Fitting a minibinder to a DUF3237 domain-containing protein

The site on this DUF3237 domain-containing protein from Bacillota posed a problem of mixed chemistry. Phenylalanines and isoleucines lay among acidic and basic side chains, spread over strands and loops. A binder had to cover the nonpolar groups without stranding their polar neighbours away from water. All structures and outcomes described here were computed, and none was measured.

Target sequence: MNLEAEHIMTIHVQCSKDMEVRNNGAGFLRVIPIIGGRVEGKICGEVVPGGADWNTSLEADISHVCARYLIKTDDGEYIDVHNEGNIRFDINSKIKTSPKFKADIKGKYAWLNYGVYVAALDFGNQEGQVIITVYKLK

Starting binder sequence: GPNGELVMEVDFQPYRLRIYGEEKDDYMLYEAFDVDDPEAEEAGVPAFSFELPKGSSREEIERAIAKEGVRYLLEKHFNF

Backbone model:
Amino acid sequence: MNLEAEHIMTIHVQCSKDMEVRNNGAGFLRVIPIIGGRVEGKICGEVVPGGADWNTSLEADISHVCARYLIKTDDGEYIDVHNEGNIRFDINSKIKTSPKFKADIKGKYAWLNYGVYVAALDFGNQEGQVIITVYKLK
Amino acid sequence: GPNGELVMEVDFQPYRLRIYGEEKDDYMLYEAFDVDDPEAEEAGVPAFSFELPKGSSREEIERAIAKEGVRYLLEKHFNF
């Protein structure tokens, strides 16, 4: 039996130049600011500036990513995003992460507080563009 | 242009890379070129390079591309 997933949204994240903390004894840390973006799908909105990805290289091709930011929906609600993953870069497969969401339990997006979500992470064609395709397991 | 012979083309999203291999006395030198930067390829300036023992498998070459290519990816995409 294969798990099935439903596309929920695609988050187009715009990052700015990273800030290199470098090797801190636990890995090579860089912090990548998130300065905006757009969300489309079952949720439409904007990526709120001020978040960041805390990105640690454990080996040349092994990283821990931990992005934290808000989405402001077009109808005025805020969604907390915590997108985390331990990844091994591989030319034959896409990066996958395990995003978690928190939303107002009385709001339109309260359903994001439940279920299991996975995401694919792609780099866009312009510098700093990251594309997060979010799926909910059925 | 590149000194070696074309070995493979691979996707290393968002980039596509041409990998050339040049045989040395005791090892193979591999040089990777970004297909979207034809001027660098013509000039023989690789995006990155790495060395492997002679006779390394395609899988071993692909592993090395991932290891060396991550820095190229992160620098080009986030350290501009």

The 80-residue binder met the site with its second helix, its first strand and the loop following each. Every variant was made from the template, meaning the best design so far, and compared with it. The starting design was the first template.

1. The first variant combined E62→Y and H77→R in the helix. E62 had rested on target I91 and hydrogen-bonded to target N92. H77 had lain against target F123, E127 and G128, with hydrogen bonds to the target backbone at G128 and Q129. Predicted affinity fell. The binder could not be placed reliably, so neither mutation could be singled out.

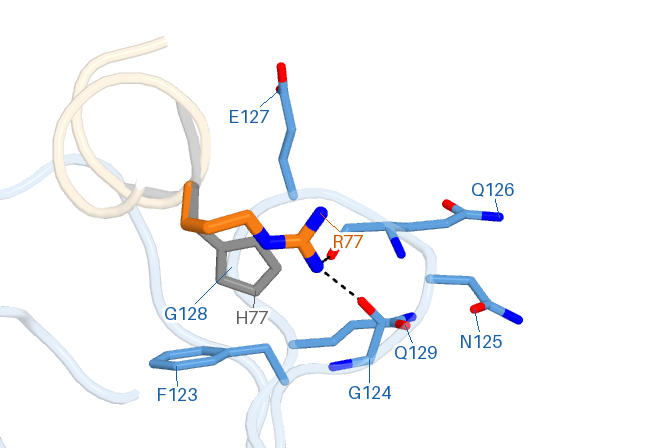
H77→R, with the old side chain gray, the new one orange and target residues F123 through Q129 blue. These views use one predicted model apiece and draw its polar contacts as dashes; some don't hold up in repeat predictions, and the text doesn't count them.

2. K67→L replaced a helix lysine that touched target D61, while H77→N removed the ring beside target F123. This variant ranked worse and had no dependable binding geometry. Losing either a positive charge near an acid or a ring near a phenylalanine might have been responsible.

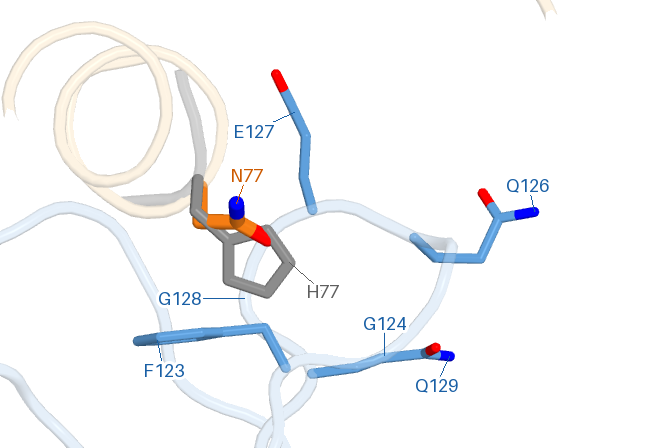
H77→N beside target F123, E127 and G128.

3. Q13→Y, E62→Y and H77→W brought in large aromatic groups. Loop residue Q13 had only grazed target K94, D122 and F123, whereas E62 and H77 sat against target I91 and F123, respectively. The variant came out far behind in the prediction. Its placement was uncertain, leaving crowding as no more than a possible cause.

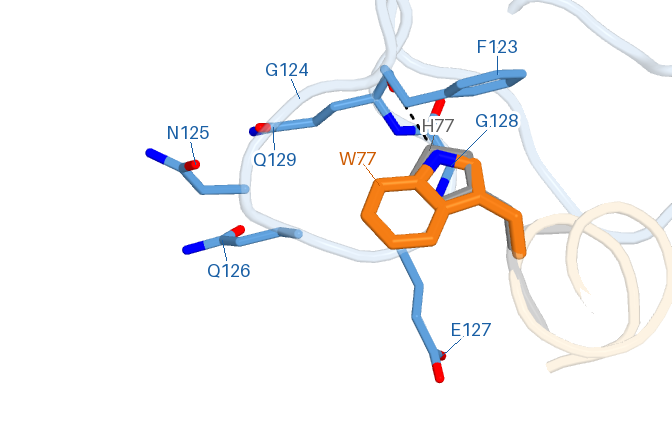
H77→W with target F123 through Q129.

4. Along the helix, I65→Y, K67→N and H77→K altered a faint contact with target I91, a contact with target D61 and the packing around target F123, respectively. Computed binding went down sharply. No credible complex emerged to show which mutation mattered.

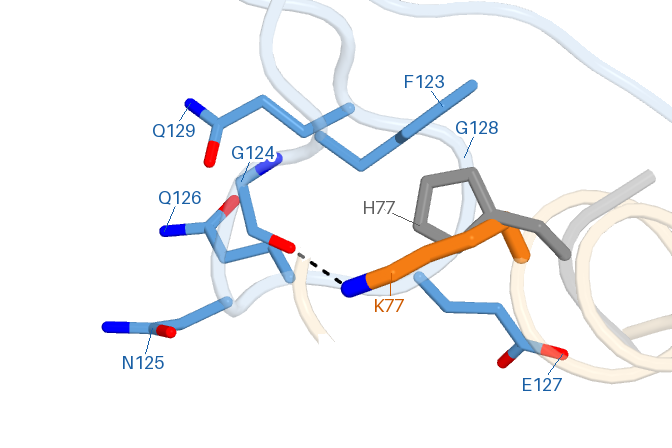
H77→K alongside target F123 through Q129.

5. R63→D was paired with H77→Y, which changed the ring next to target F123. Helix residue R63 had formed a salt bridge with target D61 and a hydrogen bond to the backbone of target F89, while lying against the like-charged target R88. The result was a poorer predicted binder, with no well-defined placement. An aspartate facing target D61 could have turned attraction into repulsion, and the tyrosine's own effect remained unknown.

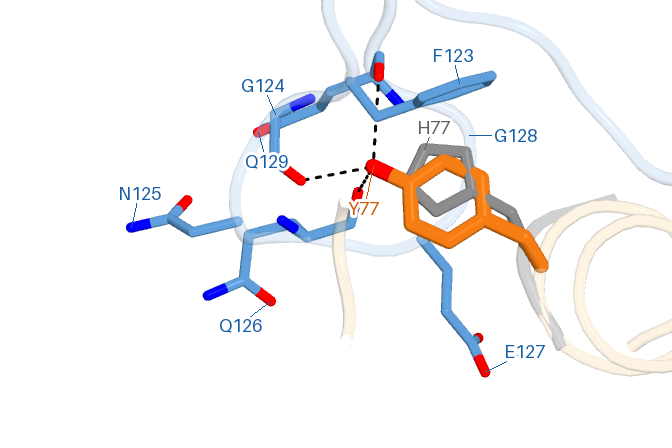
H77→Y near target F123 through Q129.

6. V10→Y changed a strand residue resting on target I91, and F78→R changed the end of the helix. F78 had nestled among target C15, D18, I32, F123, G128 and V130, its backbone hydrogen-bonded to that of target D18. Predicted affinity fell steeply, and the binding mode was unresolved. A charge in those largely nonpolar surroundings seemed costly, though the tyrosine might also have contributed.

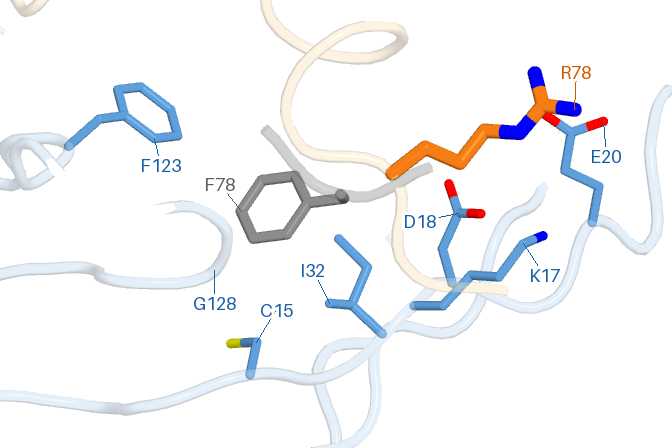
F78→R, laid onto the template's pose, with target C15, D18, I32 and F123.

7. D11→K reversed the charge of a strand residue that only brushed target I91. Computed binding was essentially unchanged, and the template was kept. The lysine made the same glancing contact, while binder R63 lost its hydrogen bond to target F89. Side-chain charge at position 11 apparently mattered little.

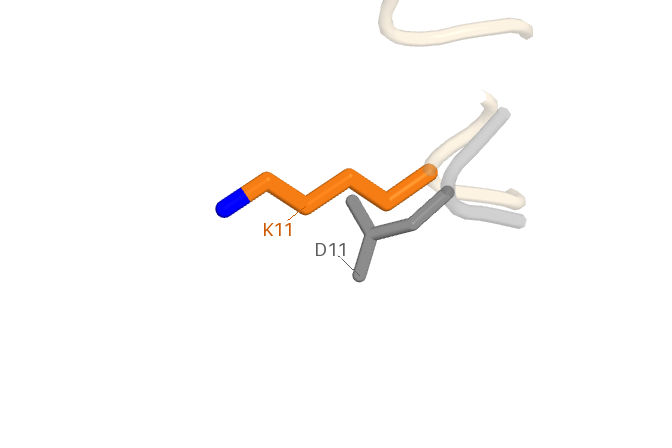
D11→K, with no target residue close enough to be drawn.

8. F78→A, made alone, cut the ring lodged between target I32, F123 and V130 back to a methyl group. The variant ranked worse. Alanine kept no consistent contact with the target. Other contacts shifted, and the backbone of binder D11 gained hydrogen bonds to target N92, but these evidently did not make up for the vacated hydrophobic pocket.

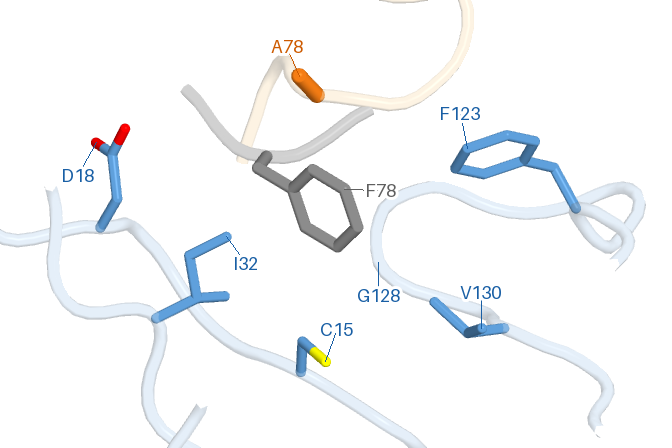
F78→A among target C15, I32, F123 and V130.

9. F78→R, now by itself, put a long cationic side chain in place of the ring in that pocket. This was a far poorer predicted binder, and it could not be docked with confidence. Arginine alone therefore sufficed for a loss like that of variant 6. It probably did more harm than alanine because it added a charge that was hard to bury.

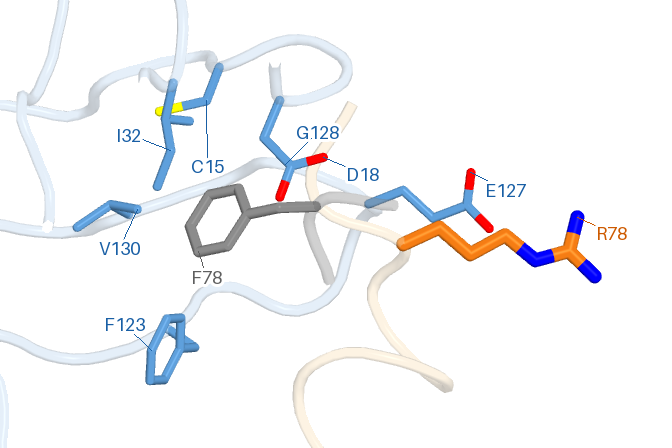
F78→R with target C15, D18, I32, F123 and V130.

10. E62→D and K76→R accompanied F78→R in the helix. E62 had contacted target I91 and N92, K76 had skimmed target E127, and F78 had filled the pocket. The combination came out behind in the prediction. Binder D62 still touched target I91 but lacked the hydrogen bond, R76 found no lasting partner, and R78 lay near target K17, where repulsion was likely. The contacts did not explain why the loss was milder than with F78→R alone.

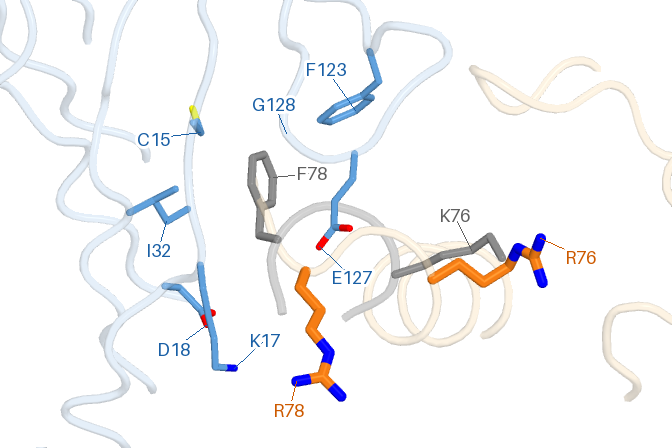
F78→R and K76→R near target K17, D18, F123 and E127.

11. E62→N shortened the side chain at target I91 and N92, and A66→F enlarged a helix residue that scarcely reached target D61, F89 and I91. Predicted affinity stayed about level, so the template stood. The new ring lay against those residues and target D90, but N62 lost contact, and binder F12 left target I91. Gains and losses may have cancelled.

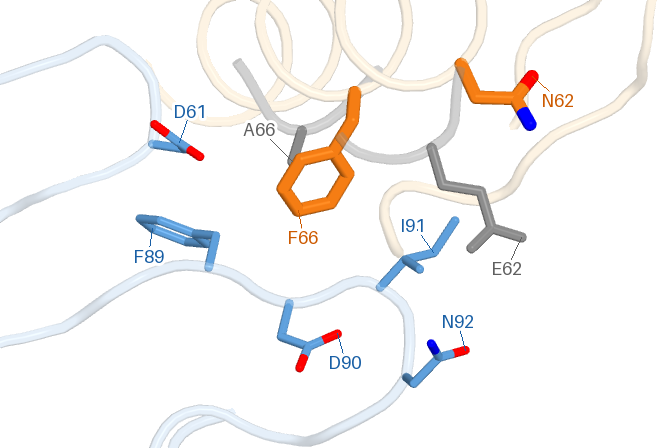
A66→F and E62→N beside target D61, F89, D90, I91 and N92.

12. E62→F and I65→V changed the helix residues that touched and grazed target I91, while H77→D replaced the ring against target F123 and E127. The variant ranked far worse and yielded no trustworthy complex. Repulsion between the aspartate and target E127 was plausible, but could not be separated from the other changes.

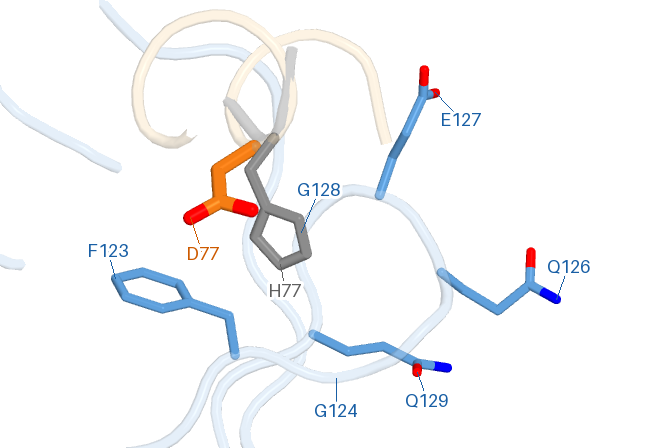
H77→D, laid onto the template's pose, with target F123, E127 and G128.

13. P14→Q in the loop and H77→Y in the helix changed residues that both leaned on target F123. Predicted affinity rose greatly, and this variant became the template. Q14 still met target F123. Y77 spread across target F123, G124, Q126 and E127, kept the backbone bond to target G128 and added a hydrogen bond to the backbone of target G124. Elsewhere, the backbone of binder D11 bonded to target N92, and binder F12 reached target F89. Tyrosine may have suited the target loop by offering both a ring and a hydroxyl, while removing proline may have let the binder's strand settle. Neither was tested alone, and the same tyrosine had been part of the poorer variant 5.

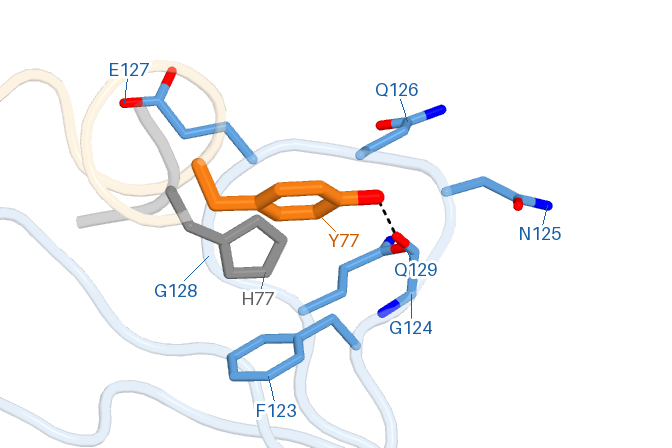
H77→Y with target F123, G124, Q126, E127 and G128.

14. F12→M, Q13→I and Q14→Y rewrote the junction of strand and loop. In the new template, F12 covered target F89, D90 and I91, Q13 lay against target F89, I95 and F123, and Q14 touched target F123. Computed binding went down a long way, with no reliable arrangement of the partners. The segment may have needed its phenylalanine, its polar glutamines or both.

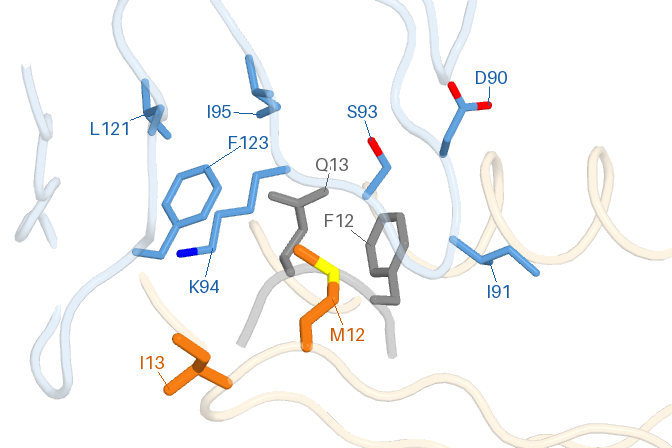
Q13→I and F12→M, laid onto the template's pose, with target D90, I91, I95 and F123.

15. V10→A trimmed the strand side chain resting on target I91. The variant was a better predicted binder and became the template. Alanine preserved that contact. Binder Q13 gained a hydrogen bond to the backbone of target S93, binder F78 gained contact with target V130, and the backbone of binder N79 bonded to target K17, although binder V70 left target D61. The smaller side chain perhaps let the whole binder seat more comfortably.

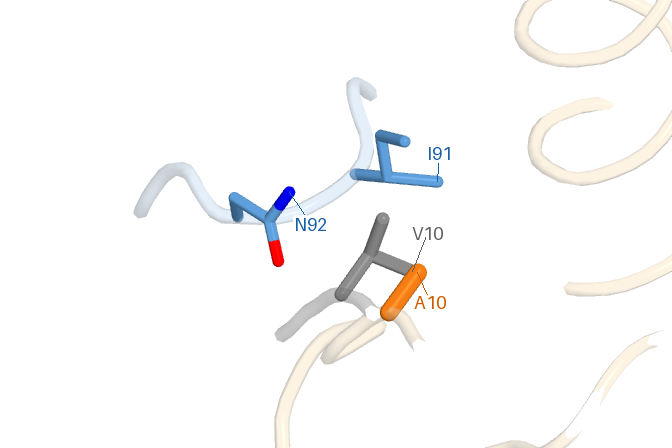
V10→A next to target I91 and N92.

16. A47→L, V70→A and L74→Y were made together. A47, in the fourth strand, had no regular contact with the target. In the helix, V70 rested on target F89, and L74 just reached target R30. The variant came out ahead in the prediction and was adopted as the template. Y74 lay against target R30, N55 and F89 and hydrogen-bonded to target N55 and S63. A70 touched target D61 and F89, while L47 stayed out of the interface. The binder loop also gained hydrogen bonds to target K94, L121 and D122, while losing the one to target S93. Tyrosine plausibly matched its partly polar patch, with alanine making room a helical turn away, but no variant separated the mutations.

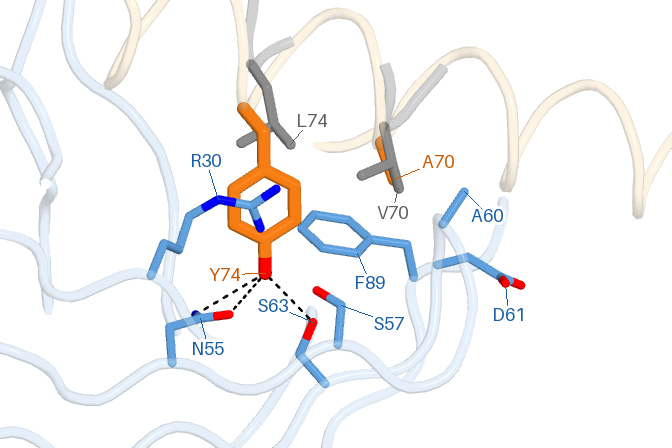
L74→Y and V70→A with target R30, N55, D61, S63 and F89.

Variant 16 was the best design overall and a far better predicted binder than the start. It carried V10→A, P14→Q, A47→L, V70→A, L74→Y and H77→Y.

Final binder sequence: GPNGELVMEADFQQYRLRIYGEEKDDYMLYEAFDVDDPEAEEAGVPLFSFELPKGSSREEIERAIAKEGARYLYEKYFNF

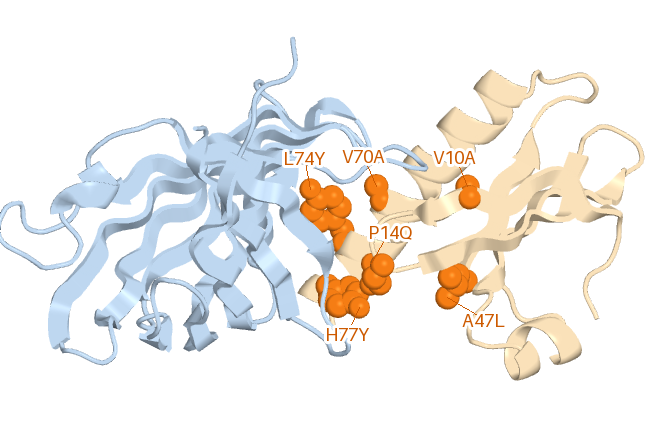
The final complex, with the target pale blue, the binder pale orange and side chains that differ from the start as orange spheres.

Against this target, the predictions favored a helix with aromatic side chains near its end. The clearest case was binder F78, in the pocket lined by target C15, I32, F123 and V130, where alanine was poorer and arginine much poorer. Tyrosines at binder positions 74 and 77 combined packing with hydrogen bonds, though each was favored only in company with other mutations. Near target D61, the best design kept the salt bridge from binder R63 and had a small residue at binder position 70.

On the binder's strand and loop, the predictions favored alanine at 10 and phenylalanine at 12 against target I91, and glutamines at 13 and 14 near target D122 and F123. Position 11 bonded through its backbone. The main thing to avoid was shrinking or charging position 78. On weaker evidence from combined mutations, the predictions also disfavored an acid at 63, wholesale replacement of positions 12 to 14, and charged residues, asparagine or tryptophan at 77.